Picture a histidine on a protein loop, with an asparagine on one side and a proline on the other. It belongs to our target, a peptidyl-prolyl cis-trans isomerase from Pleionea, and we are fitting an 88-residue minibinder against it. Every structure and binding effect we will see is computed, not measured.

Here is the target, possibly one domain of the protein: MTEVIDQIVEQDSLVYTHMTLKLGDGSVADSSRANGKPSVIEMGGDAISPAMESELLGLRAGESKSFTLSAEDAFGESDPNLIQFMDLHQFPSDIELKEGSVVAFEQPNGSSVPGIISEIQGHSVKVDFNHPLAGQRITFDVEILSVNTPPTTH

And here is our starting binder: QHEFDDRFERYFIEIDPPRPDPDGDRIYADAYVYDRDGNEIARRRFEADASEMSERGLAAYILARIYYSIAFDRDPFDDDADFSWFLR

The two are predicted to dock like this:
Amino acid sequence: MTEVIDQIVEQDSLVYTHMTLKLGDGSVADSSRANGKPSVIEMGGDAISPAMESELLGLRAGESKSFTLSAEDAFGESDPNLIQFMDLHQFPSDIELKEGSVVAFEQPNGSSVPGIISEIQGHSVKVDFNHPLAGQRITFDVEILSVNTPPTTH
Amino acid sequence: QHEFDDRFERYFIEIDPPRPDPDGDRIYADAYVYDRDGNEIARRRFEADASEMSERGLAAYILARIYYSIAFDRDPFDDDADFSWFLR
């Protein structure tokens, strides 16, 4: 009989995993395997979405699972209210803005807010404040390495 | 939009499209940070094994990582980001 000691993911577990994040076309956009370091997930905290937690519950150490989250359950739907238009003259003339440039904007409280330049037409600059993966279905490939106990090297 | 109307630019990040290295085994993309005066204040090359990540995947990774770092007032090139940061 194989002994299974506290190696099932529960609502308050500390989960050691390898995770791969894939875009809708199958492109890998992040992988803990490529970094050689397991990801550590605290169940019941704010580290991952409820939908992600639901997919991990009940998995055992050594199990692998692939699942796809809707945009809503992953990084959110794209919100058209987070798309703003700014005057090109507000930007420094020494910087050649391009589509795809990321701008760190300073808020009144001194913190920064990222915006992505998605279009430049004449003097109108379209800035998208959505998460760059908003609106996308995301596929995760997960391998559970251990639960509550760091995985054994080798 | 309500607080975005009072904001102004602090710094800018340009991200080159990913491309294969000359040997073809890896892909890379260079990213640059510029201050409000247009001075380059940082640069970093992001790399990945071409067998593990596509050019489109690397582009998405870099963009999301930089976006997240700015949102949490971290160094845009901080190496300590891990996968779970994208979901917070």
């Amino acid at each position: 009989m194989t002994e299974v000691i506290d190696q099932i993911v529960e609502q308050d577990s500390l989960v050691y995993t390898h995770m791969t994040l894939k875009l809708g076309d199958g492109s890998v956009a992040d992988s803990s395997r490529a970094n050689g370091k397991p990801s550590v997930i605290e169940m019941g905290g704010d580290a991952i979405s409820p939908a992600m937690e639901s997919e991990l519950l009940g998995l055992r150490a050594g199990e692998s699972k692939s699942f796809t989250l809707s945009a809503e359950d992953a990084f959110g739907e794209s919100d058209p209210n987070l798309i703003q238009f700014m005057d090109l003259h507000q930007f420094p003339s020494d910087i050649e803005l391009k589509e795809g440039s990321v701008v760190a904007f300073e808020q009144p409280n001194g913190s920064s807010v990222p915006g992505i330049i998605s279009e430049i037409q004449g003097h109108s600059v379209k800035v998208d404040f959505n998460h760059p993966l908003a609106g996308q279905r995301i596929t995760f490939d997960v391998e559970i390495l251990s639960v509550n106990t760091p995985p054994t090297t080798h | 939009q309500h607080e975005f109307d009072d904001r102004f630019e602090r710094y800018f990040i340009e991200i080159d499209p990913p491309r294969p290295d000359p040997d073809g085994d890896r892909i890379y993309a260079d990213a640059y940070v510029y201050d409000r005066d247009g001075n380059e204040i940082a640069r970093r090359r992001f790399e990945a094994d071409a067998s593990e990540m596509s050019e489109r995947g690397l582009a998405a990774y870099i963009l999301a990582r930089i976006y997240y770092s700015i949102a949490f007032d971290r160094d845009p090139f901080d190496d300590d980001a891990d996968f779970s940061w994208f979901l917070r």

The binder's first strand pairs with the target's V102, A104 and E106. Its second helix lies against the target's P114 and that histidine, H131, while its tail reaches the target's M19 and D30.

## Trial 1: Helices and second strand

Taken alone, the F4→Y/Y34→E/L63→V variant is predicted to bind about as tightly as the running best. The new tyrosine only grazes the target's Q84, where phenylalanine lay against L82, Q84 and F129. The shorter valine keeps the target's P132 but loses I116, while the glutamate settles against I95. Gains may offset losses, and we keep the starting design.

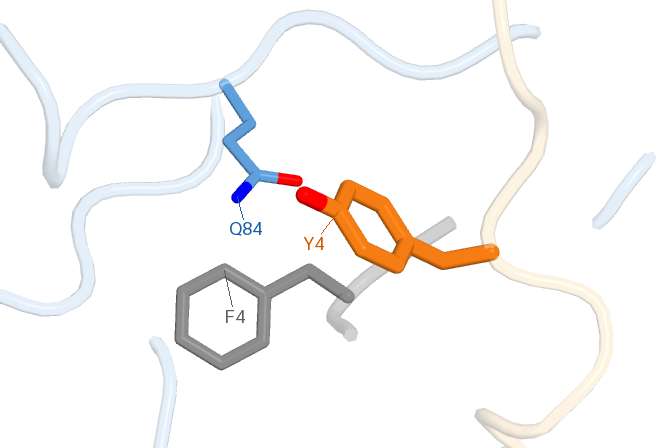
F4→Y near the target's Q84, with the old side chain gray, the new one orange and target residues blue. The close-ups each come from a single predicted structure, whose polar contacts are dashed; the text follows the consensus of the predictions, so the two can differ.

## Trial 2: Two loop positions

D73→E/S84→G, placed in the running best, is predicted to leave binding where it was. The longer acid keeps its hydrogen bond to the target's S112 backbone, though it leaves S111. Binder position 84 has no steady contact either way. We adopt neither mutation.

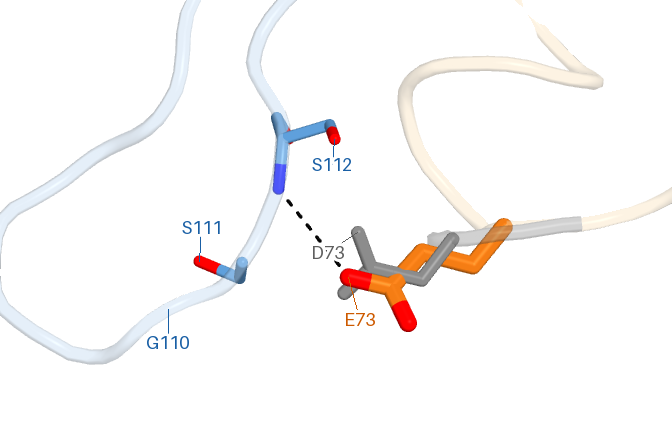
D73→E beside the target's G110, S111 and S112.

## Trial 3: Two aromatic rings

For this binder, R36→F/L87→Y hinders predicted binding. The phenylalanine now rests on the target's P92, and the tyrosine adds D46 and A47 to leucine's contact with I48. But the binder's R7 leaves the target's F105 and F129, and its F8 loses a backbone hydrogen bond to E106. The looser strand pairing may outweigh the new packing.

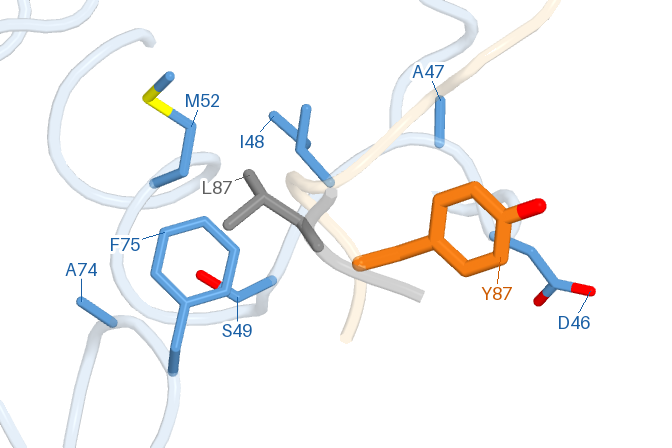
L87→Y with the target's D46, A47 and I48.

## Trial 4: A glutamate and a glycine

In the E3→K/G57→V variant, the modelled bond with the target is far weaker than in the running best. No reliable pose emerges, so we have only the old contacts to go on. The glutamate brushed the target's Q107 and P108, and the glycine sat by S27, V28 and A29. A branched valine may not fit there, though the charge reversal could also matter.

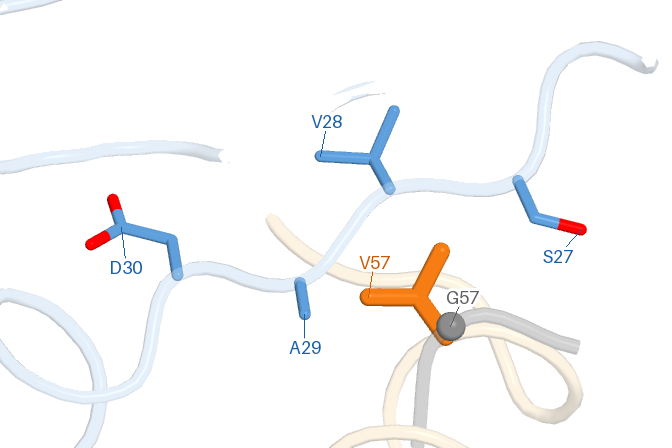
G57→V near the target's S27 through D30.

## Trial 5: Three charged residues

Taken alone, R56→N/D73→H/R88→F is predicted to bind far less tightly than the running best. Asparagine gives up the salt bridge to the target's D25. Histidine moves its hydrogen bond from the target's S112 backbone to G110, and phenylalanine trades A47 for F75. The binder's R7 and F8 lose the same contacts as in trial 3, so the blame is hard to place.

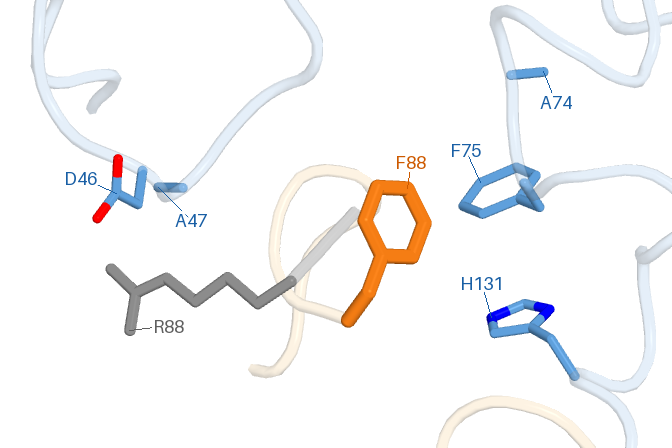
R88→F near the target's A47 and F75.

## Trial 6: Helix and tail

Y67→H/R88→L, placed in the running best, leaves computed binding about where it was. Histidine loses tyrosine's hydrogen bonds to the target's F129 and N130 backbone, yet still lies against P114, H131 and P132. Leucine leaves the target's A47 and merely skims F75. A ring against those prolines may matter more than the hydrogen bonds. The running best stays.

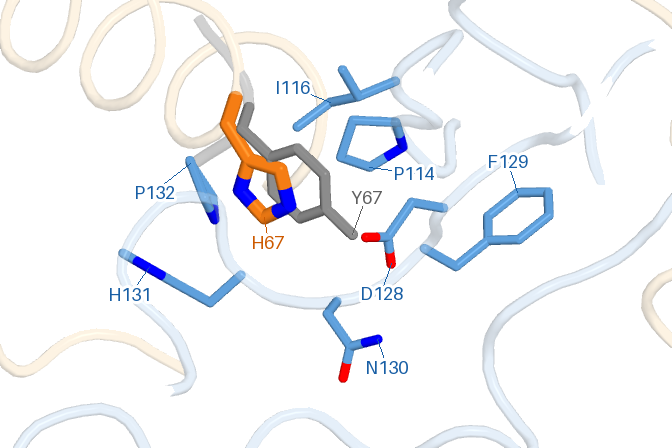
Y67→H among the target's P114, H131 and P132.

## Trial 7: Two arginines and an alanine

For this binder, R10→K/R56→E/A60→L is predicted to be binding-neutral. Lysine keeps the backbone pairing with the target's A104 but drops the salt bridge to E106. Glutamate replaces the bridge to the target's D25 with a like charge. Perhaps leucine compensates, filling in against the target's L23 and L133, which alanine hardly reached. Nothing is carried forward.

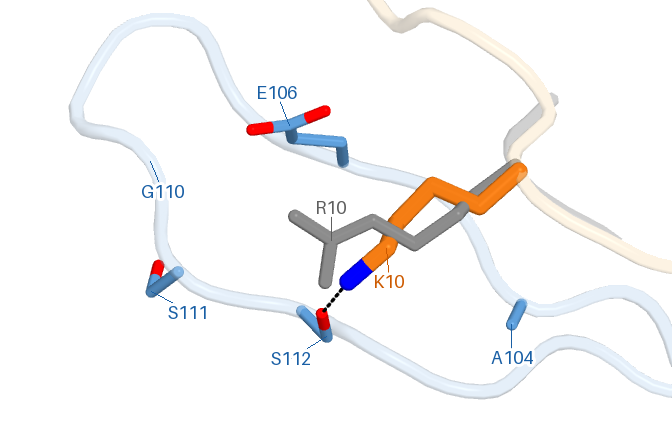
R10→K beside the target's A104, E106 and S112.

## Trial 8: A tyrosine in, a tyrosine out

In the D35→Y/Y67→E variant, the predicted bond is far weaker than in the running best. Binder position 35 loses only a faint touch on the target's I95. The glutamate, however, abandons the target's F129 through P132 and scarcely reaches P114, and the whole pose shifts. I suspect a flexible acid cannot replace a ring on this proline-lined surface.

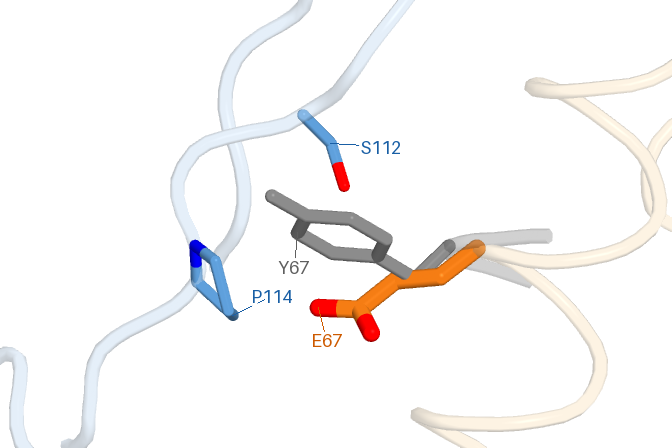
Y67→E near the target's S112 and P114, with the old binder laid onto the new pose.

## Trial 9: First residue and second helix

Taken alone, Q1→E/G57→A/Y67→F is expected to bind less tightly than the running best. Glutamate loses a slight contact with the target's Q84, and alanine presses on V28. Phenylalanine packs broadly, adding the target's G115 and I116, but lacks tyrosine's hydrogen bonds. Histidine lacked them too without an evident penalty, so crowding at binder position 57, or the binder's R7 slipping off its partners, may matter more.

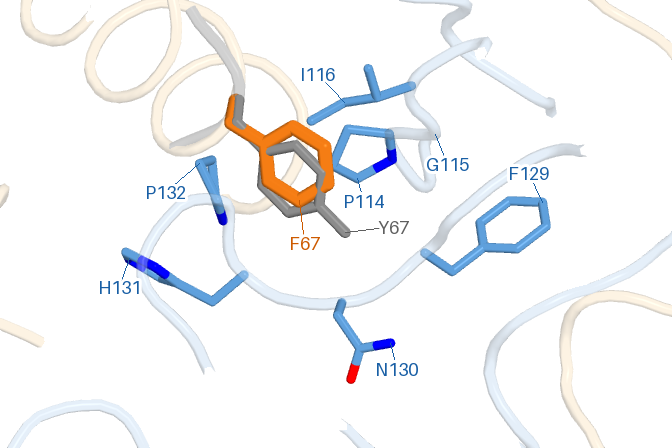
Y67→F among the target's P114 through I116 and F129 through P132.

## Trial 10: Third strand and second helix

D49→P/A71→W, placed in the running best, favorably shifts predicted binding. Proline meets the target's A34, where aspartate had no steady partner. Tryptophan extends alanine's contact with the target's P114 to V113. Both cover nonpolar surface, which plausibly explains the gain, though we cannot divide the credit. This pair enters the running best.

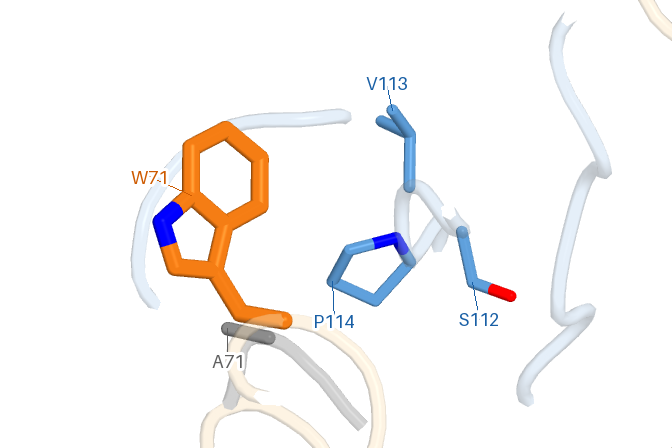
A71→W beside the target's S112, V113 and P114.

## Trial 11: Strand and tail

For this binder, R10→E/F83→L hinders modelled binding. Leucine reaches the target's M19 and D30, where phenylalanine no longer had steady contact. Glutamate preserves the backbone pairing but loses the hydrogen bond to the target's S112 and puts a negative charge beside E106. That repulsion is the likely cost.

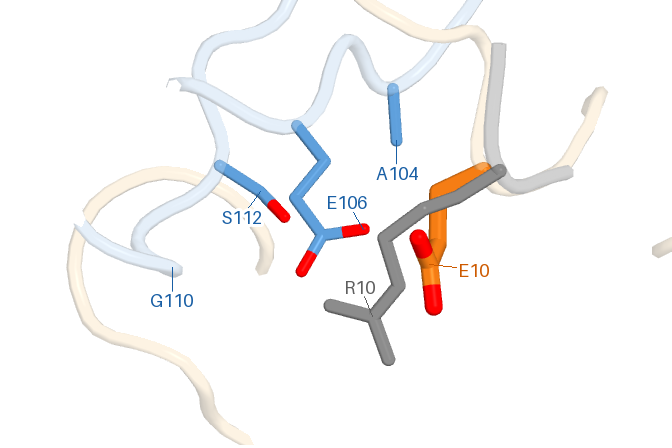
R10→E beside the target's A104, E106 and S112.

## Trial 12: Two leucines

In the L63→I/L87→P variant, the computed bond is weaker than in the running best. Isoleucine retains the target's I116 and P132. Proline keeps the target's F140 and adds A74, F75 and a backbone hydrogen bond with S49. Nearby, though, the binder's Y67 loses the target's H131 and its W71 loses V113. Perhaps the helix sits less well, but the mutated residues' own contacts don't explain the loss.

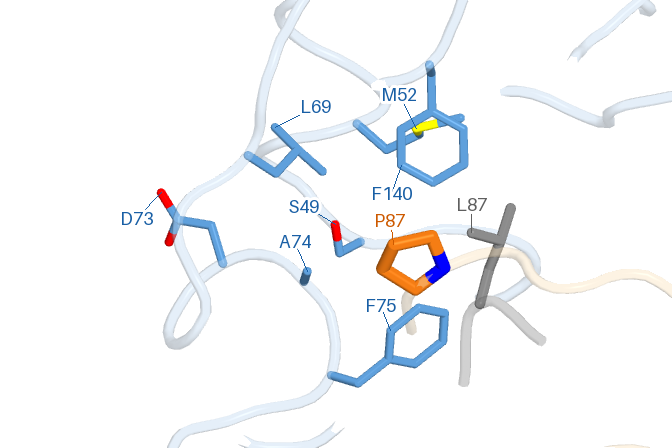
L87→P among the target's S49, A74, F75 and F140.

## Trial 13: Strand, loop and tail

Taken alone, R10→K/S54→T/W85→I is predicted to bind more tightly than the running best. Lysine keeps the target's A104 and E106 while giving up the S112 hydrogen bond. Threonine trades serine's hydrogen bond to the target's S27 for packing there and hydrogen bonds to the V28 backbone. Where tryptophan had no steady contact, isoleucine nestles among the target's L21, A29, D30 and F75, its backbone bonding to D30. The binder's D82 also gains a salt bridge with the target's K37. The better-seated loop and tail probably drive the gain, and all three mutations go forward.

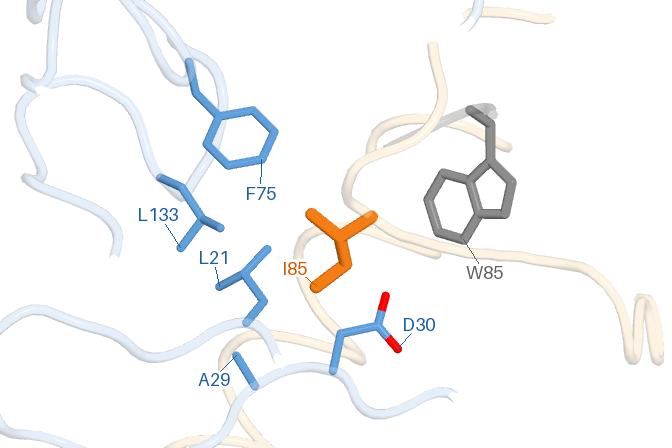
W85→I among the target's L21, A29, D30 and F75, with the old binder laid onto the new pose.

## Trial 14: An arginine in, an arginine out

I66→R/R88→L, placed in the running best, shifts predicted binding very unfavorably. Isoleucine rested on the target's V102, whereas arginine finds no steady partner, and the binder's E14, R36 and P49 lose contacts too. Leucine merely swaps faint touches on the target's D46 and A47 for one on F75. Since R88→L also appeared in neutral trial 6, the charge at nonpolar position 66 is the likelier cause.

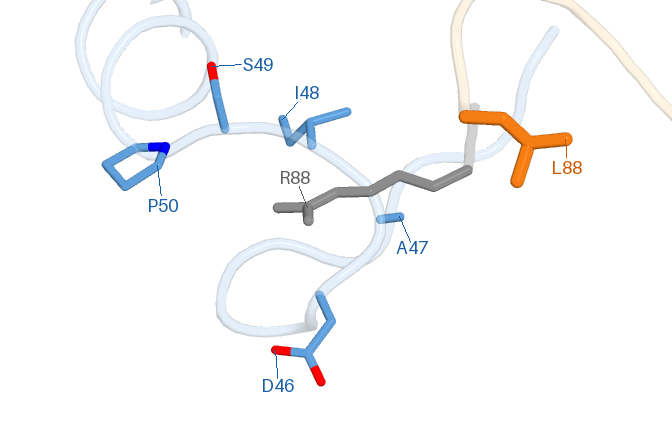
R88→L near the target's D46, A47 and I48.

## Trial 15: Two nonpolar side chains

For this binder, E9→L/L87→F is binding-neutral in the prediction. The new leucine keeps the target's F91 and V103 and exchanges F105 for P92. Phenylalanine turns glancing contacts into packing on the target's M19, I41, I48 and M52. Yet the binder's R7, F12 and M53 each lose a contact, which may cancel the benefit. We keep the running best.

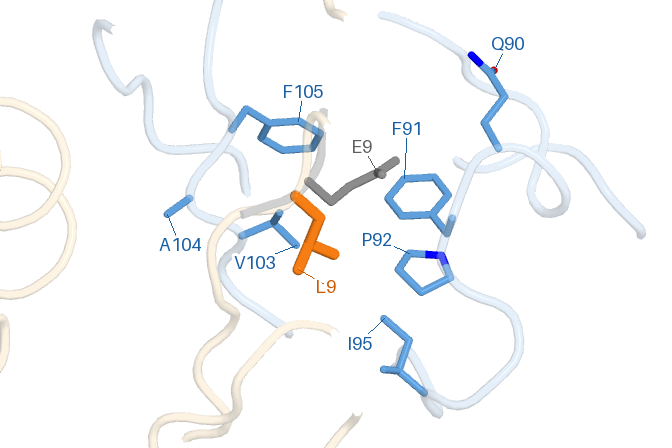
E9→L among the target's F91, P92, V103 and F105.

## Trial 16: Loops and second helix

In the M53→V/R56→Y/D82→G variant, the predicted bond is far weaker than in the running best. Valine touches the target's V28 instead of A29 and D30. Tyrosine and glycine remove the salt bridges to the target's D25 and K37, and the binder's I85 loses A29 and F75. Together, these changes appear to loosen this whole side of the interface.

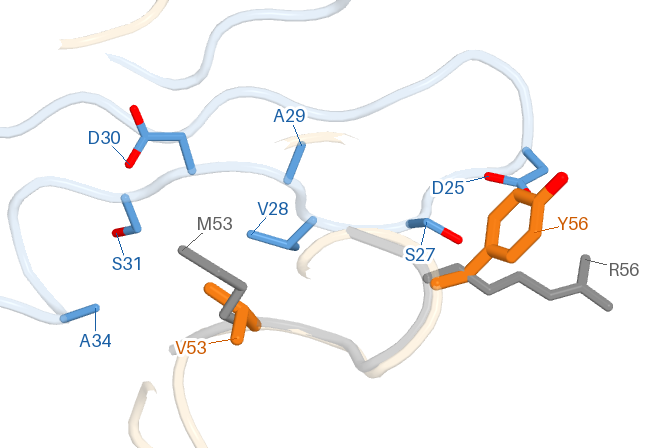
M53→V/R56→Y beside the target's D25 and S27 through D30.

## What this target wants

Our overall best comes from trial 13, carries R10→K/D49→P/S54→T/A71→W/W85→I, and is predicted to bind better than the start: QHEFDDRFEKYFIEIDPPRPDPDGDRIYADAYVYDRDGNEIARRRFEAPASEMTERGLAAYILARIYYSIWFDRDPFDDDADFSIFLR

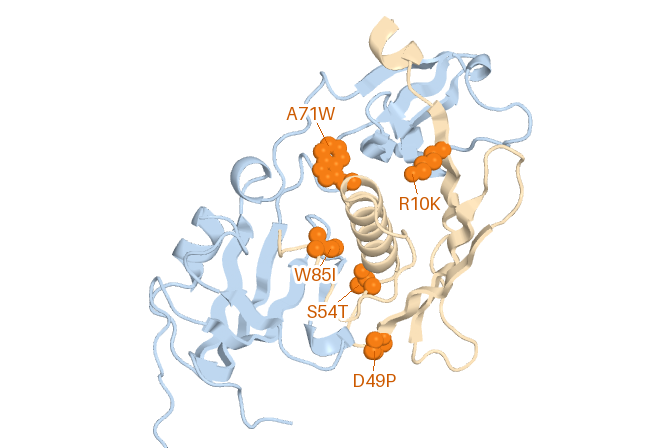
The final complex, with the target pale blue, the binder pale orange and side chains that differ from the start as orange spheres.

The predictions favor a binder strand paired with the target's V102, A104 and E106, with lysine or arginine at binder position 10. On the helix, they favor nonpolar residues at 66 and 70, a ring such as tyrosine or histidine at 67, and tryptophan at 71, together covering the target's V102, V113, P114, H131 and P132.

Around the target's S27 through A34, they favor the binder's P49, M53 and T54, with I85 and F86 reaching toward the target's L21. Keeping the binder's R56 and D82 opposite the target's D25 and K37 looks prudent, although one variant lost the first bridge without an evident cost.

They argue against an acid at binder position 10 or 67, arginine at 66, and anything larger than glycine at 57. Each of those lessons is an inference from combined mutations. And added packing is not enough: several variants gain it in one place, lose contacts in another, and are predicted to bind no better.